Q: The target is a DUF721 domain-containing protein: MMKKKDVARPMAKRLTKALREKRRWFGLAVSPSCTQRGDVEDLIERLAASIEPKPNLRLMDYFSAAERAECAASTPLTASVEGGLAVLRVHLKDAPSIRSQLQRGEALEKHGLESLTMSGKIRLVRERMGLPKPKQKRR

The starting binder is a nanobody, numbered sequentially: EVQLVESGGGLVQPGRSLTLSCAASGFTFSIVKRGWYRQAPGKQRELVAAILLRKTTYADSVKGRFTISRDNAKNSIYLQMNSLRPEDTALYYCAASETFGPYFDYWGQGTQVTVSS

Predicted structure:
């Protein structure tokens, strides 16, 4: 694995294909104006369209305020969140841009989305957010 | 630049109905919030109805009588006003915002609604 490699002139990028496809997962507060998954998908597309180059984003989980009241645990990260919660998958190369756009307190006002936590492990994000485990089929 | 044009105002008798329209033009893909405000003579401008994504809100004085709706294909919103009262007399403004905050960034010129015998 190549780390801290200086960019050579013919090789402006030193990331391998495997590194380019590494993922980060963001746990998000979602505006209380969103009540269904489609609302959040629209916000994610709006965010993606505003970033150059366009990031690769995928909505993994969404729980509206009503749904999270029924099935999510309160945690220190989510105790003050009025709206819903979501988990967003972001390619590693895009994570700095997403973090920059979504980390401020004004992100919820501007984008309808605000980052609460981020990890390279989706299970850790779900745990920090108090989200239930996704249902799995055995075998 | 976003531009908003209201239409549909007029003089009507109490108890009757009107539909206001607001067409948007320009770069509208970033608009997340649309609404109607009104201002009666001698009063401050007040929110009548708003749409933020799919969520609607109404001033208490118009709940049950007014309905806000949108037609994304026409970049338009509407205000259906039923059971009109003299106190609904006002200049009605269309408004829009690119943010989820409480304020609106774009305003129309207004359309007059007068409810009188």
């Amino acid at each position: 694995m190549m780390k801290k490699k200086d960019v050579a002139r013919p090789m402006a990028k030193r990331l391998t294909k495997a590194l380019r496809e590494k993922r980060r997962w963001f746990g998000l507060a979602v505006s209380p104006s969103c009540t269904q998954r489609g609302d959040v998908e629209d916000l994610i597309e709006r965010l993606a369209a505003s970033i150059e180059p366009k990031p690769n984003l995928r909505l993994m989980d969404y729980f509206s305020a009503a749904e999270r009241a029924e099935c999510a645990a309160s945690t220190p990260l989510t105790a003050s969140v009025e709206g819903g919660l979501a988990v967003l998958r972001v390619h590693l190369k895009d994570a700095p841009s997403i973090r920059s756009q979504l980390q401020r307190g004004e992100a919820l006002e501007k984008h309808g989305l605000e980052s609460l936590t981020m990890s390279g492990k989706i299970r850790l994000v779900r745990e920090r957010m108090g989200l239930p485990k996704p249902k799995q089929k055995r075998r | 630049e976003v531009q908003l044009v209201e239409s549909g105002g007029g003089l009507v008798q109490p108890g009757r109905s009107l539909t206001l329209s607001c067409a948007a033009s320009g770069f509208t893909f970033s608009i997340v919030k649309r609404g109607w405000y009104r201002q009666a003579p001698g009063k401050q401008r007040e929110l009548v109805a708003a749409i933020l994504l799919r969520k609607t809100t109404y001033a208490d004085s118009v709940k049950g009588r007014f309905t806000i709706s949108r037609d994304n294909a026409k970049n338009s919103i509407y205000l259906q006003m039923n059971s009109l009262r003299p106190e609904d007399t006002a200049l009605y403004y269309c408004a829009a915002s690119e943010t989820f905050g409480p304020y609106f960034d774009y305003w129309g010129q207004g359309t007059q609604v007068t409810v009188s015998s």

A: Every structure and binding effect here is a computational prediction, not a measurement.

Q: Binder Pro102, in CDR3, has no steady target contact. Classify predicted binding after Pro102Asp as increased, decreased or unchanged.

A: Essentially unchanged, so the start remains the baseline. Aspartate finds no steady partner either, and binder Arg54 leaves target Gln36 without evident cost.

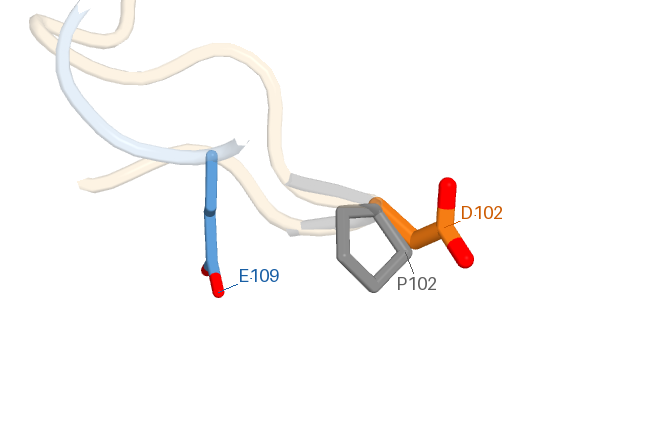
Pro102Asp near target Glu109, with the old side chain gray, the new one orange and target residues blue. Each close-up shows one of several predicted models, with close polar atoms joined by dashes; some don't hold up in repeat predictions, and the text doesn't count them.

Q: Val32, in CDR1, rests against target Arg46. Is Val32Leu expected to keep, gain or lose binding?

A: Likely to gain a great deal, and it becomes the baseline. Leucine also meets Arg46, where its extra reach may cover the arginine's hydrocarbon stem better.

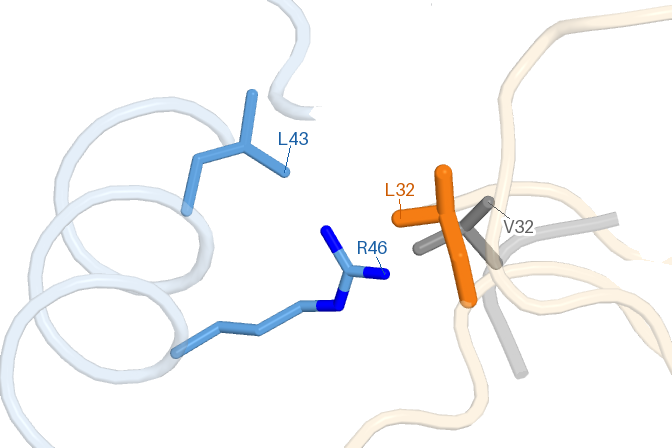
Val32Leu with target Leu43 and Arg46.

Q: Leu53, in CDR2, nestles against target Ser33, Cys34, Asp39 and Leu43. Indicate whether Leu53Asn raises, lowers or preserves predicted binding.

A: Lowers it sharply. The mutant cannot be placed reliably on the target, plausibly because a polar amide suits this partly hydrophobic patch poorly.

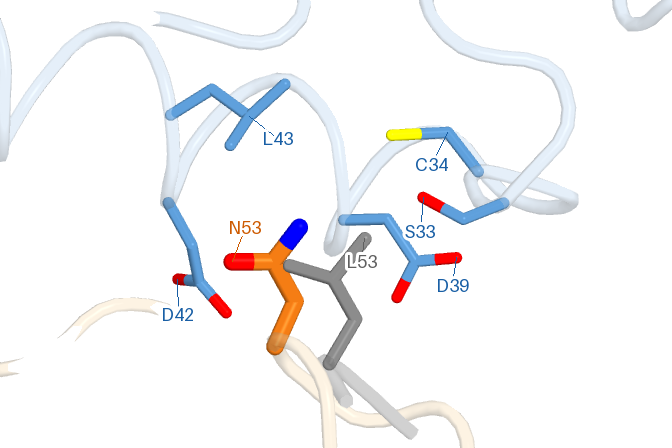
Leu53Asn with target Ser33, Cys34, Asp39 and Leu43.

Q: Binder Arg34, in CDR1, makes no lasting target contact. For predicted binding, is Arg34Thr an improvement or a regression?

A: Neither, so the baseline stays. Threonine makes none either. Binder Phe29 loses target Ala49, and binder Arg54 loses target Gln36 and Asp39, with no apparent penalty.

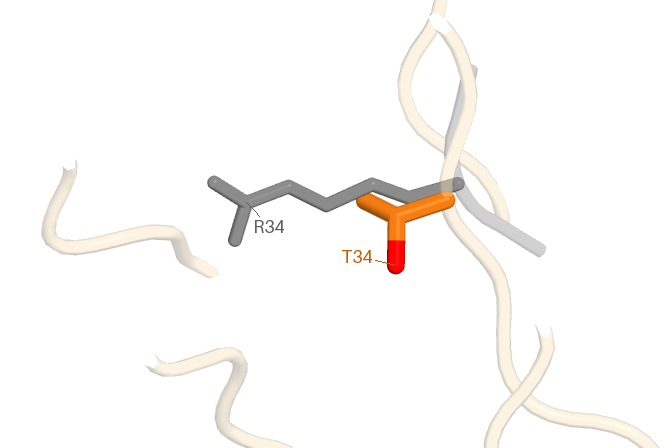
Arg34Thr, with no target residue close enough to draw.

Q: Ser30, in CDR1, hydrogen-bonds through its backbone to target Arg46, while binder Pro102 lacks a steady partner. With Ser30Arg+Pro102Ser, would the modelled complex be more or less stable?

A: Less stable. Arg30 packs against and salt-bridges target Asp42, but the Arg46 bond disappears, and Ser102 stays unengaged. That trade may be responsible, though the substitutions are not separated.

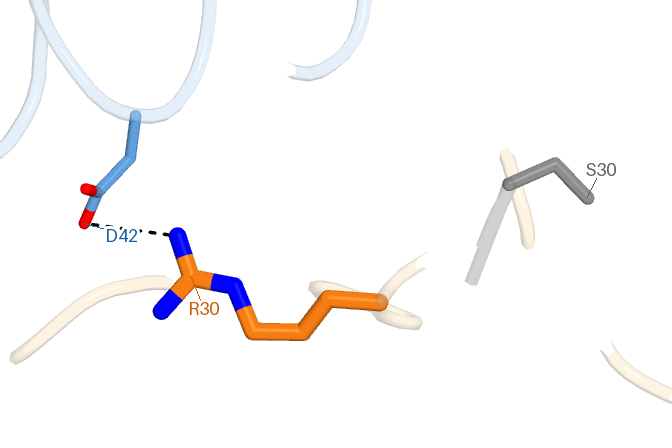
Ser30Arg with target Asp42, the old binder overlaid on the new pose.

Q: Phe100, in CDR3, touches target Ser31, Ser33, Leu43, Glu109, His111 and Gly112, and hydrogen-bonds backbone to backbone with Glu109. How would you classify predicted binding after Phe100Arg?

A: Greatly decreased, with no dependable binding arrangement. This enclosed site probably resists burying a charge.

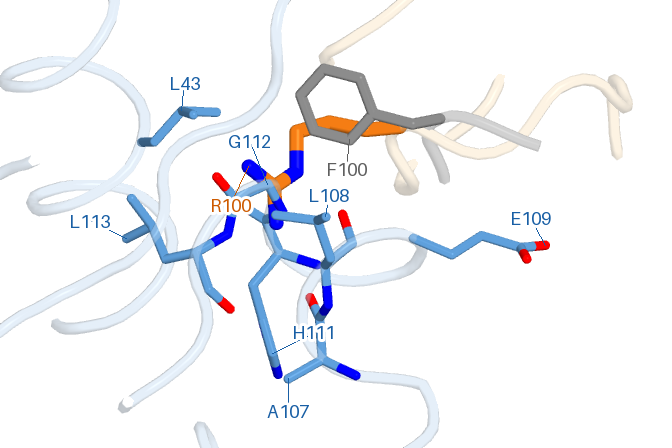
Phe100Arg overlaid on the earlier pose, with target Leu43, Glu109 and His111.

Q: Phe29, in CDR1, leans on target Ala49, and Leu52, in CDR2, grazes target Ser33. Should Phe29Leu+Leu52Val keep, gain or lose binding?

A: It is predicted to gain, and both substitutions join the baseline. Leu29 lies against target Arg46, binder Ser30 adds a hydrogen bond to that arginine, and Val52 still only brushes Ser33. A closer fit around Arg46 may help, but neither substitution can be credited alone.

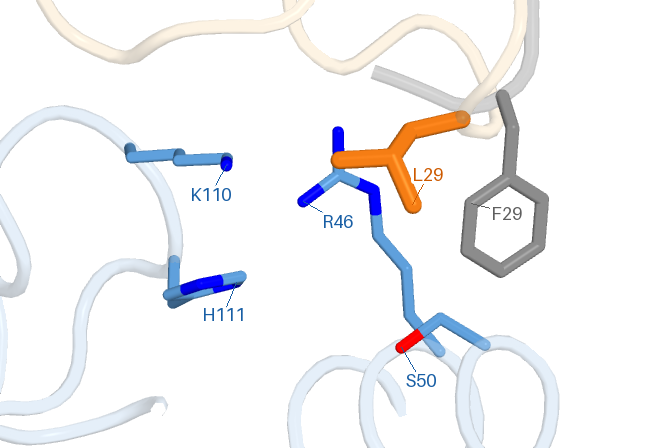
Phe29Leu with target Arg46 and Ser50, the old binder overlaid on the new pose.

Q: Binder Leu53 still covers target Ser33, Cys34, Asp39 and Leu43. Does Leu53His raise, lower or preserve computed binding?

A: Lowers it. Histidine keeps Asp39 and Leu43 and hydrogen-bonds to the Asp39 backbone, but gives up Ser33 and Cys34. As with asparagine, polarity seems a poor replacement for leucine's fit.

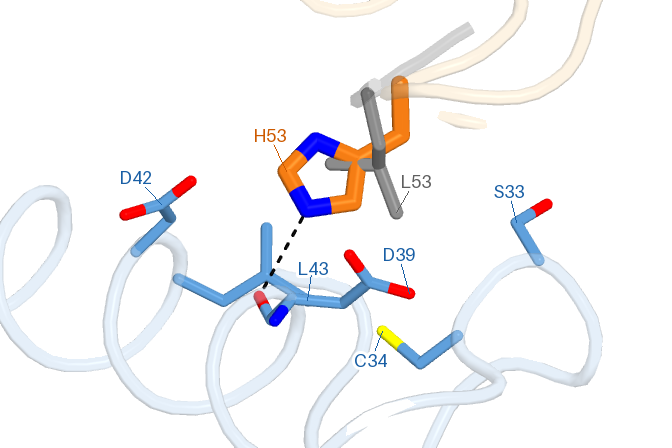
Leu53His with target Ser33, Cys34, Asp39 and Leu43.

Q: Binder Phe100 fills the site around target Leu43 and His111. Is Phe100Thr a predicted improvement or regression?

A: A large regression, leaving no trustworthy model of the complex. Threonine is probably too short and polar for this space.

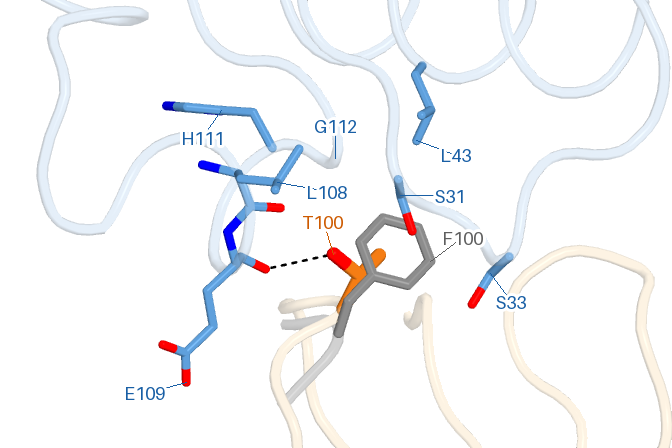
Phe100Thr with target Leu43, Glu109 and His111.

Q: Binder Leu29 touches target Arg46. Arg54, in CDR2, salt-bridges target Asp39 and Asp42, and lies against target Gly38, hydrogen-bonding to its backbone. Would Leu29His+Arg54Tyr make the modelled complex more or less stable?

A: Much less stable, and the binder's placement becomes uncertain. Two contact areas may suffer at once, though this pair alone cannot apportion the blame.

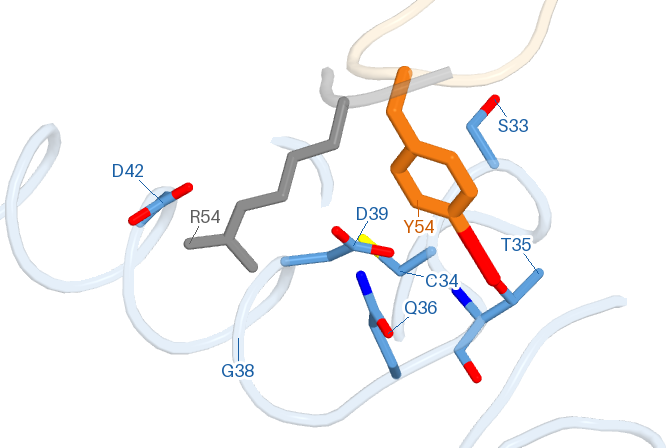
Arg54Tyr in the double mutant, with target Gly38, Asp39 and Asp42.

Q: Now classify predicted binding with Arg54Tyr alone, replacing that same partner of target Gly38, Asp39 and Asp42.

A: Decreased. Tyrosine offers only a hydrogen bond to Asp42, probably a poor exchange for a positive charge between two acids. The milder loss suggests that Leu29His added harm in the double mutant.

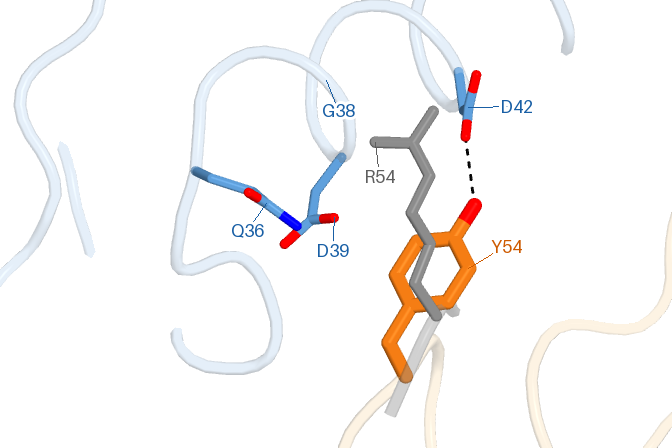
Arg54Tyr with target Gln36, Gly38, Asp39 and Asp42.

Q: Binder Leu32 presses against target Arg46. Is Leu32Gly expected to keep, gain or lose binding?

A: Likely to lose heavily. Glycine scarcely reaches Arg46, and binder Leu29 and Ser30 let go of it too. New contacts, from binder Ile31 to target Asp42 and Arg46 and from binder Val52 to target Ser33, do not compensate. Leucine may hold the whole loop in position.

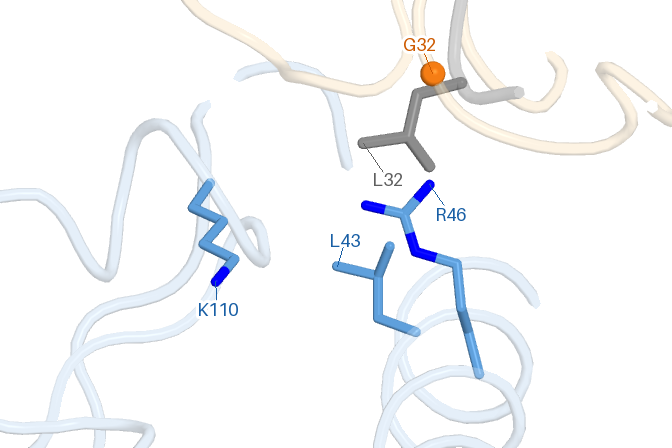
Leu32Gly with target Leu43, Arg46 and Lys110.

Q: Binder Phe100 has both its packing around target Leu43 and its backbone bond to target Glu109. Indicate whether Phe100Met raises, lowers or preserves predicted binding.

A: Roughly preserves it, and the baseline stands. Methionine keeps the backbone bond without the ring's steady packing. Binder Leu32 gains target Leu43, while binder Arg54 loses its bridge to target Asp39. Given the arginine and threonine results, hydrophobic bulk may matter more than aromaticity.

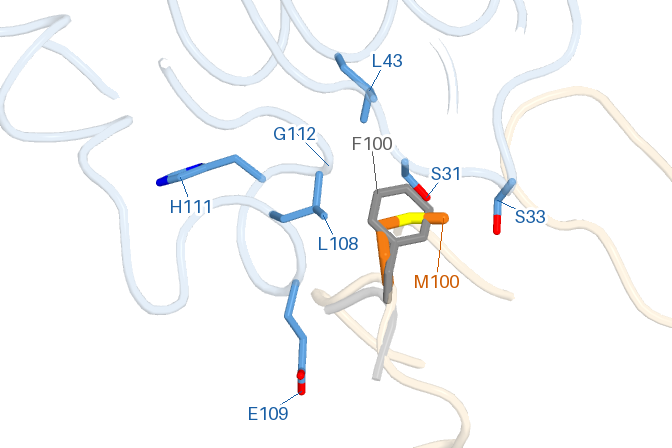
Phe100Met with target Leu43, Glu109 and His111.

Q: Binder Ser30 now hydrogen-bonds to target Arg46 through both backbone and side chain. For computed binding, is Ser30His an improvement or a regression?

A: A regression. Histidine keeps the backbone bond but swaps the side-chain bond for packing. Together with the Arg30 mutant, this suggests that a small hydroxyl fits better than a bulky group.

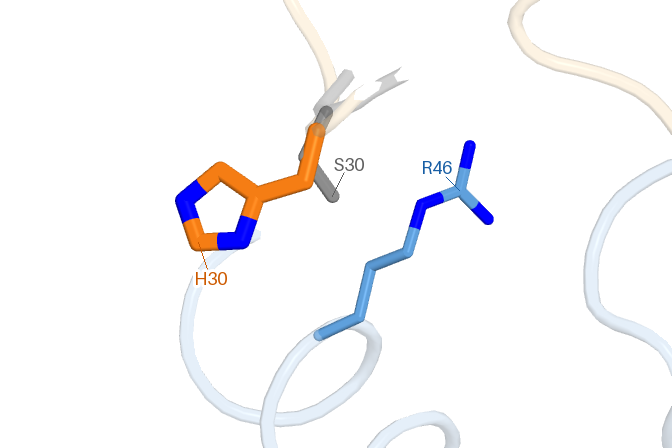
Ser30His with target Arg46.

Q: Binder Arg54 engages target Gly38, Asp39 and Asp42, while Thr99, in CDR3, touches target Glu109 and Lys110. Would Arg54His+Thr99Arg leave the modelled complex more or less stable?

A: About equally stable, so neither is carried forward. His54 makes just a hydrogen bond to Asp39, while Arg99 salt-bridges target Glu106 and Glu109. A gain at one acidic patch may offset a loss at the other.

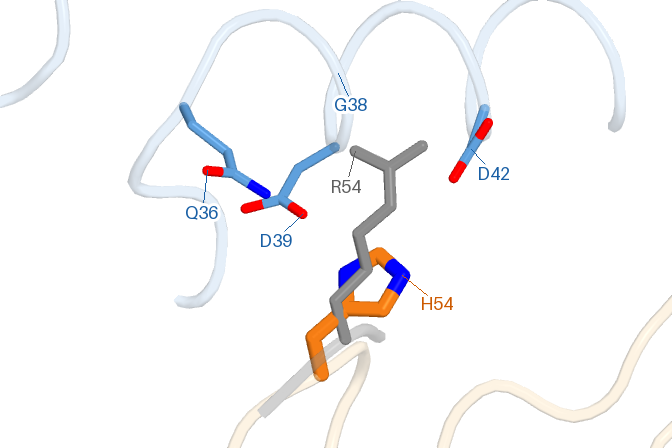
Arg54His with target Gly38, Asp39 and Asp42.

Q: Gly101, in CDR3, only skims target Glu109. Is predicted binding increased, decreased or unchanged by Gly101Ser?

A: About unchanged, and the baseline keeps glycine. Serine settles against Glu109, but this uncharged contact apparently adds little.

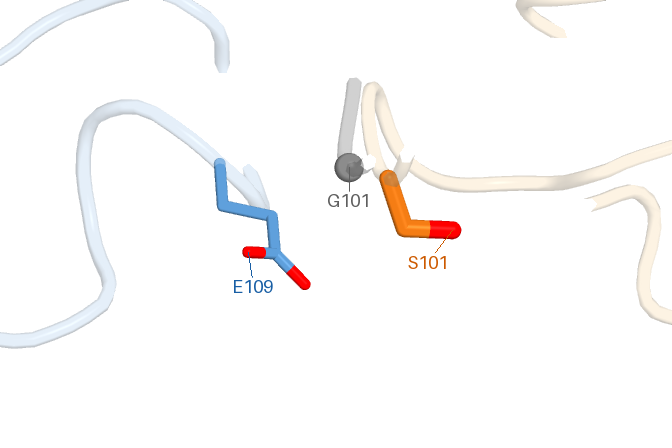
Gly101Ser with target Glu109.

Q: From that same glancing contact with target Glu109, is Gly101Arg expected to keep, gain or lose binding?

A: Likely to gain, making it the baseline. Arginine lies along Glu109 and salt-bridges both it and target Glu106, although binder Thr99 loses its Glu109 contact. Since serine makes little difference, charge and reach probably explain the benefit.

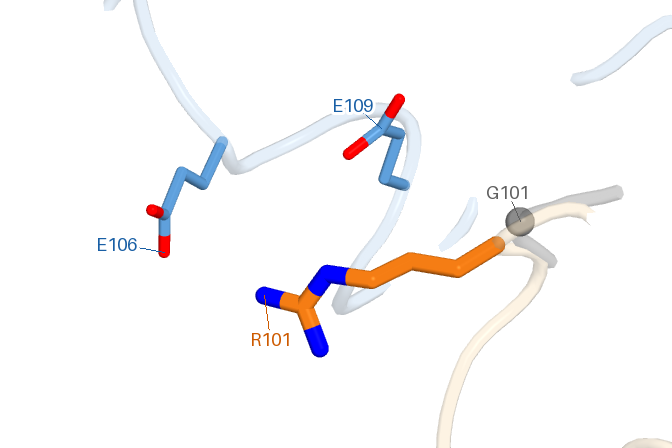
Gly101Arg with target Glu106 and Glu109.

Q: Binder Leu32 still sits against target Arg46. Does Leu32Tyr raise, lower or preserve predicted binding?

A: Lowers it greatly, even though tyrosine touches target Leu43 and Arg46 and hydrogen-bonds to the latter. Binder Arg54 loses target Gly38, and binder Phe100 loses target Ser31. The larger ring may push the other loops out of place.

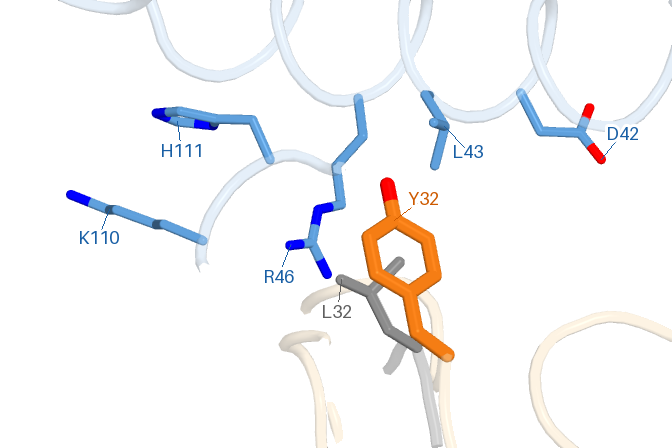
Leu32Tyr with target Asp42, Leu43 and Arg46.

Q: Which design comes out best overall?

A: The one carrying Phe29Leu+Val32Leu+Leu52Val+Gly101Arg, with a confidently modelled interface and far better predicted binding than the start: EVQLVESGGGLVQPGRSLTLSCAASGFTLSILKRGWYRQAPGKQRELVAAIVLRKTTYADSVKGRFTISRDNAKNSIYLQMNSLRPEDTALYYCAASETFRPYFDYWGQGTQVTVSS

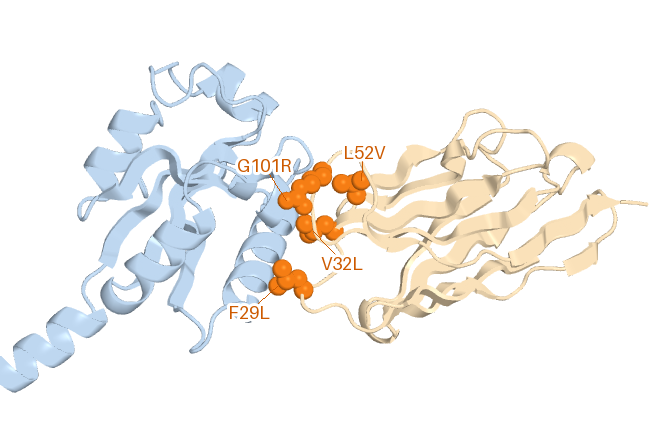
The final complex, with the target pale blue, the binder pale orange and side chains differing from the start as orange spheres.

Q: What does this target want from a binder?

A: The predictions favor surrounding target Arg46 with medium-sized hydrophobic side chains, as in binder Leu29 and Leu32, and with hydrogen bonds from binder Ser30 and the Glu98 backbone. Around target Ser33 and Leu43, they favor leucine at binder position 53 and phenylalanine or methionine at 100. Arginine suits the acidic patches, with binder position 54 facing target Asp39 and Asp42, and 101 facing target Glu106 and Glu109.

In the binder, the predictions argue against polar replacements at 53 or 100, glycine or tyrosine at 32, bulk at 30 and tyrosine at 54. An added contact seems worth little if it unsettles the fit around it.